# A nanobody against a LytTR family regulator

The target was a LytTR family transcriptional regulator from Spirosoma, possibly a single domain of it: MVFCLKHEPDLSNQLLNWPPLRVYSAISGHQWLTTADLVYLAGEHNYSWLHWADGSRILIPYTLKRMQTQLPPTSFIRLHRSFVVNRKFVERVETHPTANHQLYLCTGTSLPISRKRWSIVRGQLKLVKVGIGTDR

The starting binder was a nanobody (VHH): QVQLQESGGGLVQPGGSLRLSCTASESIDSLDLIGWYRQISGKERELVARINIKDGSIDYSDSVKGRFTITRDNTKNTVYLQMNSLKRGDTAVYYCNAIRFLGLGSSEIWGQGTQVTVSS

Predicted starting complex, target first:
Amino acid sequence: MVFCLKHEPDLSNQLLNWPPLRVYSAISGHQWLTTADLVYLAGEHNYSWLHWADGSRILIPYTLKRMQTQLPPTSFIRLHRSFVVNRKFVERVETHPTANHQLYLCTGTSLPISRKRWSIVRGQLKLVKVGIGTDR
Amino acid sequence: QVQLQESGGGLVQPGGSLRLSCTASESIDSLDLIGWYRQISGKERELVARINIKDGSIDYSDSVKGRFTITRDNTKNTVYLQMNSLKRGDTAVYYCNAIRFLGLGSSEIWGQGTQVTVSS
């Protein structure tokens, strides 16, 4: 089954007030990245990868749980023990009968939703089921 | 800028062993993390093994724990990945990776990668 976000007013305004994160890249040097363009977080043991819309990422020495507590809870949704997503970038979810569901981002990346979190995630993202085909 | 150079990849049969080497252009004591990631065809890069230079702790992915061992030799600025009991699922490009933390952010350094192929 396919689920999409219910059409809502622009949610990007909720992220504009977060302070920019200062990061270093060997290619571009020091730069400021905003949390508005933060797409998803991936946990890796006691560290977190932060992924931005421009494809850049940084590793920080904070657990995913710790990072989640510092982000707006209405915008950043826990999908899986290893993933938190910014709802702004969610395109659709495709359910699976026996495995984790797959959340697809408008950036082209997909992330798993753990089956035990599905009910909560569906509610938090306000997902609606999309109709299948027509009588054509 | 620290540079990383891998070696030791190749073709091996299931159950076989390989040792990968990664040599840094500077002392690895200047880094915060150094280790190995791999990219299985069609998948994202994933952590294999990593040493925290400051406290000596080691992380292994669950898929390699008990089969792979990461070690370092500071006199050669080199880290090694000993890969035992290799399986077809271990076929990937293996990348050396180093991290230096910068307050809230980090800098990430990659090697060029070395191919490991496990086939019968």

The site combined strand residues of the target, including Y24, E44, Y47, W49, R57 and L59, with neighbouring loops. At the start, the binder's Y37, L47 and R50 gathered around target E44, while CDR3 lay against a largely hydrophobic surface. Numbering is sequential along each chain and follows no antibody scheme.

All structures and effects here were computed, and none was confirmed by experiment. Each design made one substitution in the baseline, the best binder up to that point.

## The CDR3 tip and the CDR2 side

The first design, L104Y in CDR3, was predicted to be an improved binder. Leucine had packed against target L21. Tyrosine kept that contact, reached target P19 and formed a backbone-to-backbone hydrogen bond with target R22. The larger ring probably helped seat the loop, and L104Y entered the baseline.

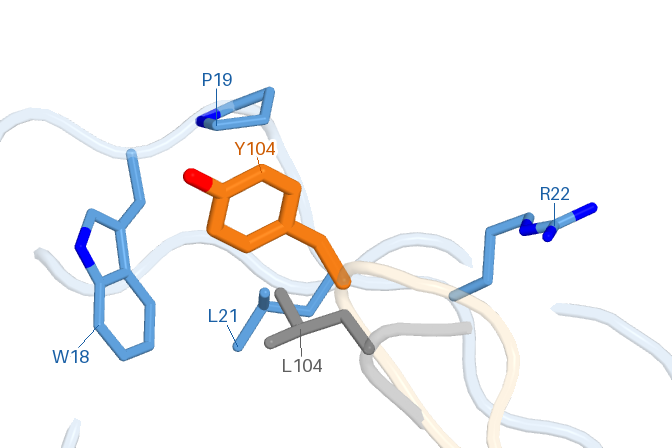
L104Y near target W18, P19, L21 and R22, with the old side chain gray, the new one orange and target residues blue. Dashes in these pictures mark polar contacts in a single prediction; some don't hold up in repeat predictions, and the text doesn't count them.

The predicted effect of D59T in CDR2 was much weaker binding. Aspartate and threonine both rested against target H45, but binder R50 lost its packing on target Y47. That indirect loss may have contributed, although it hardly explained so large a drop. D59 stayed.

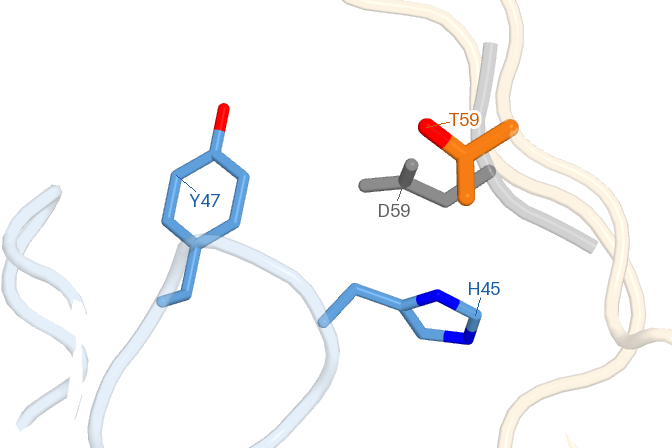
D59T beside target H45 and Y47.

With L102H in CDR3, the modelled binder held the target about as tightly as the baseline did. Leucine had only grazed target R22, whereas histidine packed on target Y24. Binder F101 gained target L59, and binder Y104 exchanged its contacts with target P19 and R22 for packing on Y62 and M67. Gains and losses apparently cancelled, and L102 was kept.

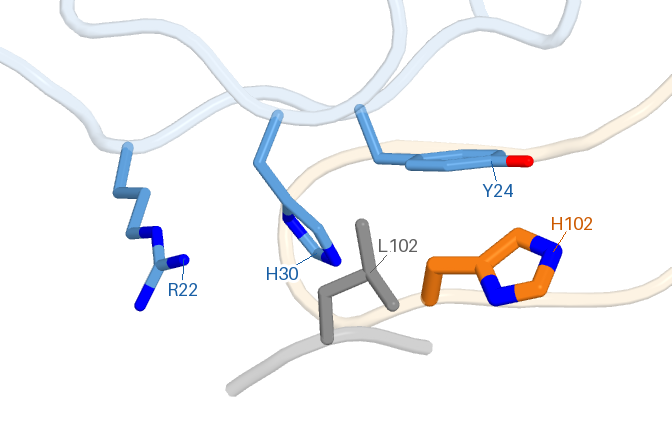
L102H with target R22, Y24 and H30.

For N52F in CDR2, predicted affinity declined sharply. Asparagine had hydrogen-bonded to target Y47, and with phenylalanine no reliable binding arrangement emerged. A phenyl ring cannot make that bond and needs more room, so either polarity or size could have been responsible. N52 remained.

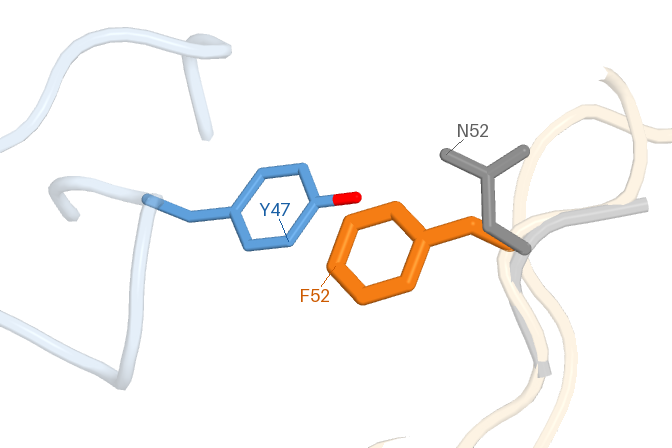
N52F overlaid on the earlier design's pose, beside target Y47.

In the model, R50T in CDR2 left the binder far worse at binding. Arginine had formed a salt bridge with target E44 and packed on target Y47, while the threonine design could not be placed with confidence. A short, neutral side chain presumably offered neither the charge nor the reach, so R50 stayed.

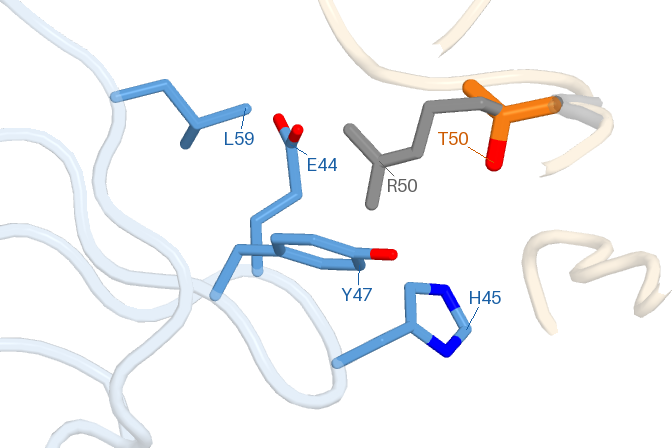
R50T overlaid on the earlier design's pose, with target E44, H45, Y47 and L59.

## CDR1 and CDR3 along the target's strands

The computed verdict on L33Y in CDR1 was an improved binder. Leucine had packed on target Y47. Tyrosine did so too, and also packed on target L59 and hydrogen-bonded to its backbone. A ring tipped with a hydroxyl seemed well suited to a hydrophobic surface with an available backbone group.

The binder also shifted on the target. Its D32 gained packing and a hydrogen bond at target A26, and its R50 reached target L59. In exchange, binder N52 and F101 let go of target Y47, and binder I99 left target L59. The N52 hydrogen bond was thus dispensable in this arrangement. L33Y was carried forward.

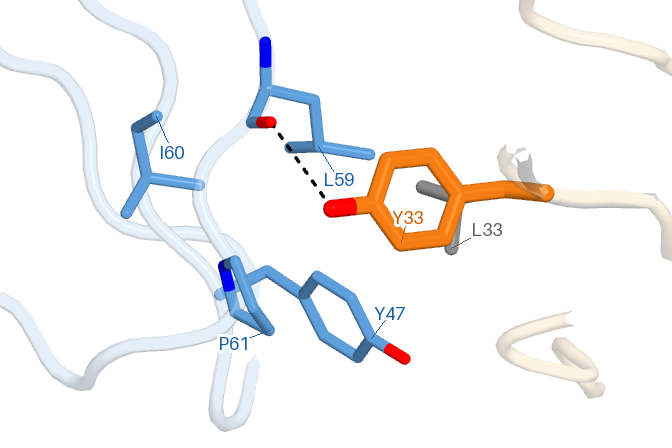
L33Y with the old binder overlaid on the new pose, showing target Y47, L59, I60 and P61.

The expected effect of Y104W in CDR3 was far weaker binding. In the shifted baseline, tyrosine made a hydrogen bond through its backbone to target S56. Tryptophan gave no trustworthy pose. Since it retains the same backbone groups, the bulk or shape of its ring was the likelier problem. Y104 was retained.

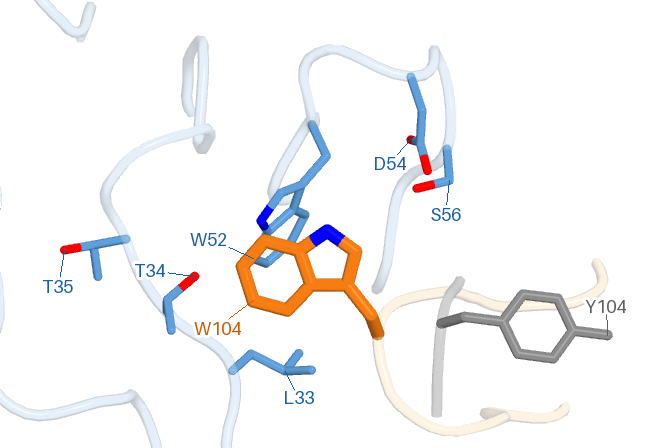
Y104W overlaid on the earlier design's pose, with target L33, T34, T35, W52, D54 and S56.

## The CDR2 edge at target H45 and N46

D59T, made this time in the baseline carrying Y33, was predicted to bind more tightly. Aspartate had packed on target H45, N46 and Y47, hydrogen-bonding to both the side chain and backbone of N46. Threonine kept only the H45 packing and the bond to the N46 side chain, while binder I99 regained target L59.

Removing a negative charge near target E44 may have helped, but only in the shifted pose, since the same substitution had earlier been strongly unfavourable. An outcome belonged to its background as much as to the residue. T59 joined the baseline.

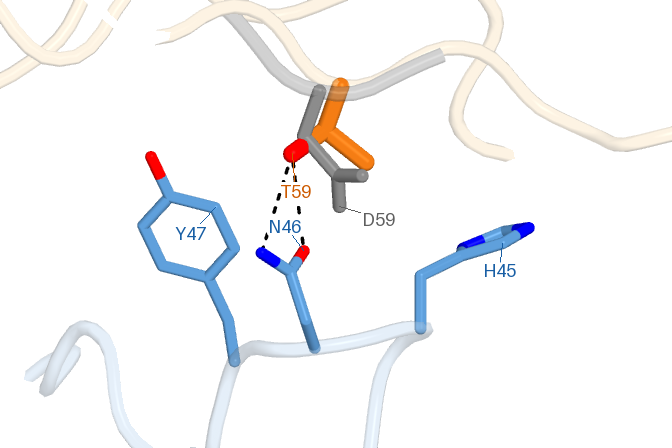
D59T beside target H45, N46 and Y47.

## The loops facing target A26 and S56 to I58

For G105T in CDR3, computed affinity declined. Glycine and threonine each only brushed target S56, R57 and I58, and binder Y104 actually gained packing on target L33 and W52. The contacts did not explain the decline. The loop may have needed backbone angles that glycine adopts most easily, and G105 stayed.

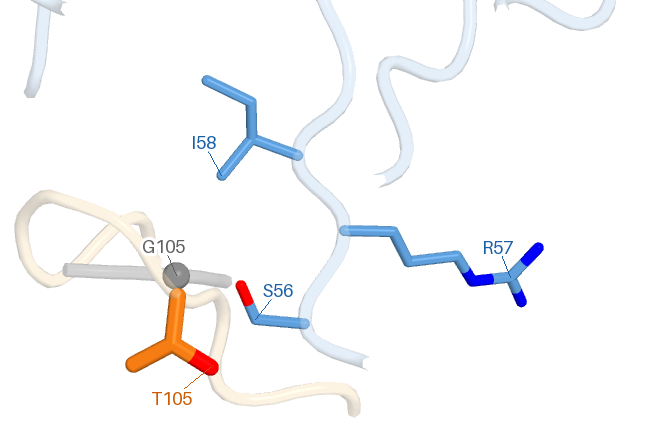
G105T alongside target S56, R57 and I58.

In the model, D32W in CDR1 made the binder much worse at binding. Aspartate had packed on target S25 and A26 and hydrogen-bonded to the A26 backbone. The tryptophan design found no dependable placement, plausibly because a large ring could not replace a compact hydrogen-bond acceptor. D32 was kept.

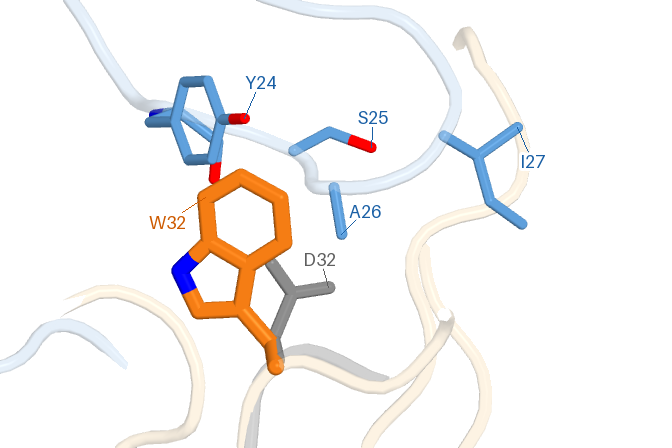
D32W overlaid on the earlier design's pose, with target Y24, S25, A26 and I27.

S106I in CDR3 was predicted to be a severely impaired binder. Serine had bonded to the backbone of target R57 through both its own backbone and its side chain. With isoleucine, the complex was no longer convincingly modelled. Losing the hydroxyl and adding branched bulk probably disrupted this close pairing, so S106 remained.

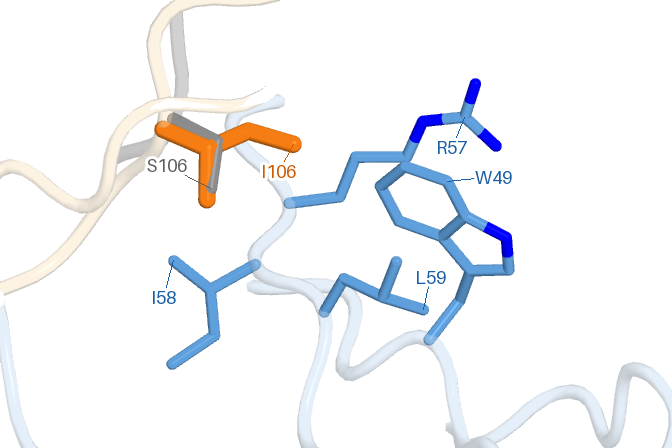
S106I overlaid on the earlier design's pose, with target W49, R57, I58 and L59.

The computed effect of D32I was much weaker binding. No reliable pose replaced the one in which aspartate met target S25 and A26. Isoleucine is far smaller than tryptophan, which suggested that the missing polar group mattered beyond size alone. The baseline kept D32.

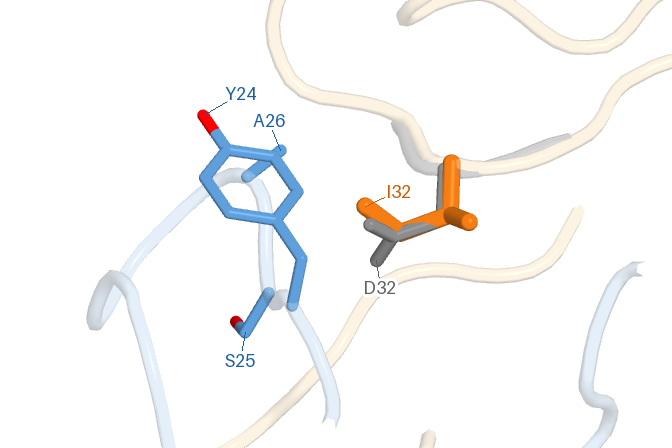
D32I overlaid on the earlier design's pose, with target Y24, S25 and A26.

Y104L, a return to the starting residue, gave a design expected to bind far more loosely. Tyrosine had made only light contact with target S56 in this baseline, whereas leucine lay against target Y62, elsewhere on the surface. Those sparse contacts did not explain the size of the loss. With both leucine and tryptophan disfavoured, tyrosine's particular shape or hydroxyl seemed to help position the loop, and it stayed.

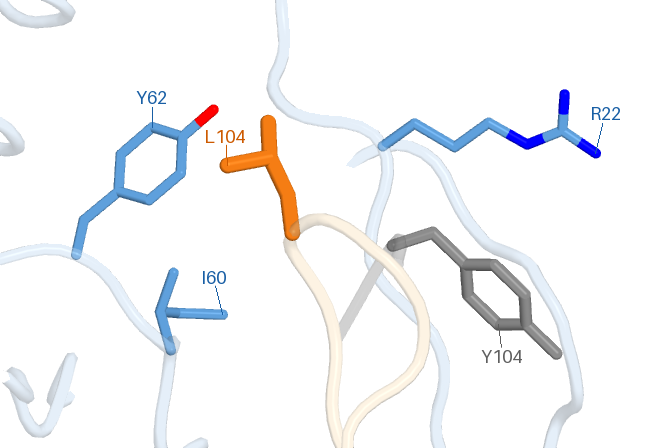
Y104L with the old binder overlaid on the new pose, showing target R22, I60 and Y62.

For G105S, predicted affinity fell. Like glycine, serine merely skirted target S56, R57 and I58. Binder Y104 gained packing on target L33, but the backbone of binder F101 lost its hydrogen bond to target S25. Even a small side chain was unfavourable, again consistent with a need for glycine's backbone freedom. G105 was retained.

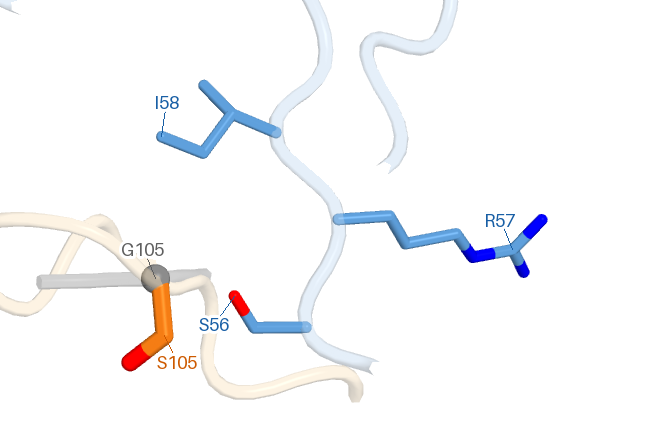
G105S alongside target S56, R57 and I58.

## CDR3 and CDR1 around target S25 to T34

In the model, F101L in CDR3 left the binder better at binding. Phenylalanine had packed on target V23, S25, Q31, L33 and I58, with a hydrogen bond from its backbone to S25. Leucine kept only I58. Binder Y104, however, gained packing on target L33 and hydrogen bonds to the side chain and backbone of target T34.

The smaller residue may have let the loop settle so that Y104 could engage, making the substituted residue's own contacts a poor guide. F101L was carried forward.

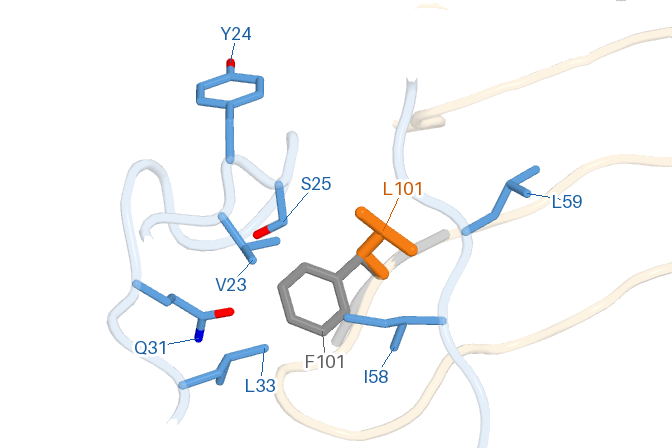
F101L among target V23, Y24, S25, Q31, L33, I58 and L59.

The computed verdict on D32P was a badly impaired binder. Aspartate had still packed on target S25 and A26 and bonded to the A26 backbone, while proline yielded no credible pose. Proline restricts the loop and, like tryptophan and isoleucine, lacks a side-chain acceptor. That shared absence was the simplest explanation, and D32 stayed.

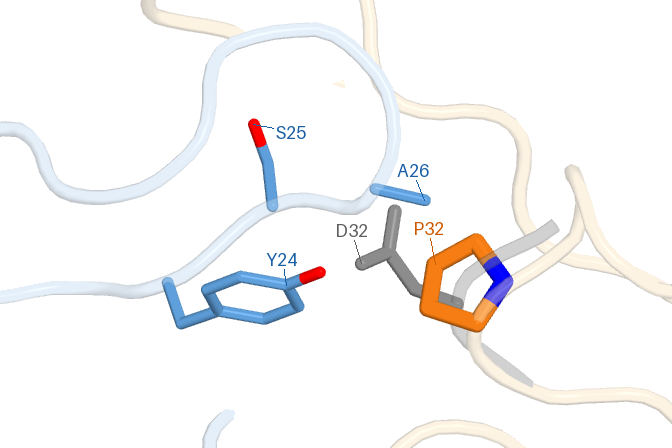
D32P overlaid on the earlier design's pose, with target Y24, S25 and A26.

The expected effect of D29L in CDR1 was neither stronger nor weaker binding. Both residues sat at the fringe of the interface, scarcely reaching target A26. Exchanging charge for hydrophobicity apparently mattered little so far out, and D29 was left in place.

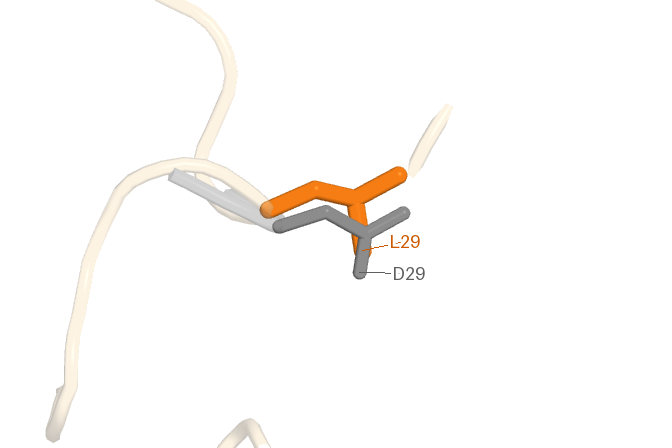
D29L, with no target residue close enough to be drawn.

With G103A in CDR3, the modelled binder held the target more loosely. Glycine's backbone had hydrogen-bonded to target Q31, whereas alanine only grazed Q31 and L33. Binder L101 gained a backbone hydrogen bond to target S25, but binder Y104 lost its packing on target L33 and its bonds to T34. The added methyl group probably altered the turn that presented Y104, so G103 was kept.

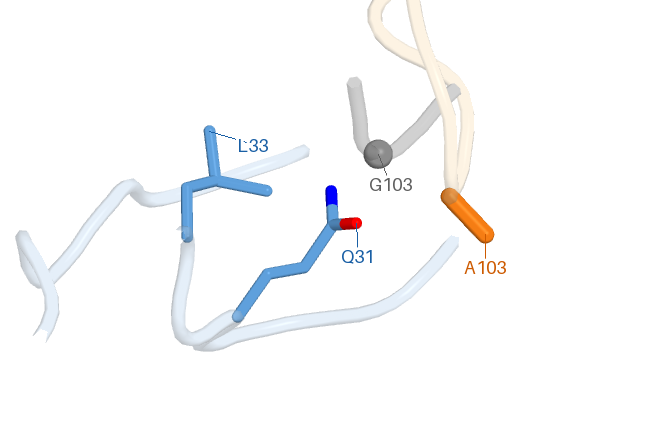
G103A beside target Q31 and L33.

## The whole interface

The best design combined L33Y, D59T, F101L and L104Y. It was predicted to bind far better than the starting nanobody, with a confidently modelled interface.

Its sequence was: QVQLQESGGGLVQPGGSLRLSCTASESIDSLDYIGWYRQISGKERELVARINIKDGSITYSDSVKGRFTITRDNTKNTVYLQMNSLKRGDTAVYYCNAIRLLGYGSSEIWGQGTQVTVSS

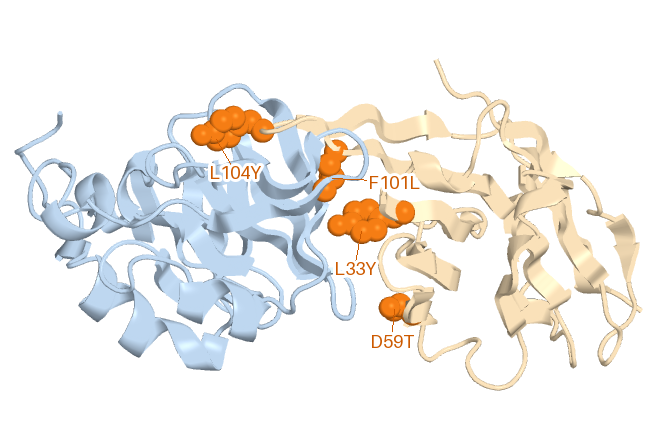
The final complex, with the target pale blue, the binder pale orange and side chains that differ from the start shown as orange spheres.

Against this target, the predictions favoured a long, positive side chain at binder position 50, paired with target E44, and tyrosine at 33 to cover target Y47 and L59 and bond to the L59 backbone. They favoured small polar residues where the binder met target backbone, with D32 at A26 and S106 at R57. Threonine at 59 suited target H45 and N46, but only once Y33 was present.

In CDR3, the preferred combination was leucine at 101 against target I58, glycines at 103 and 105, and tyrosine at 104 against target L33, T34 and W52. Binder Y37 and L47 at target E44, I99 at W49 and L59, and E108 at W49 and R57 also supported the modelled interface, although they were never varied.

Positions 29 and 102 tolerated the substitutions tried. The predictions argued against hydrophobic replacements at 32, 52 and 106, losing the arginine at 50, adding side chains at 103 or 105, and exchanging Y104 for leucine or tryptophan.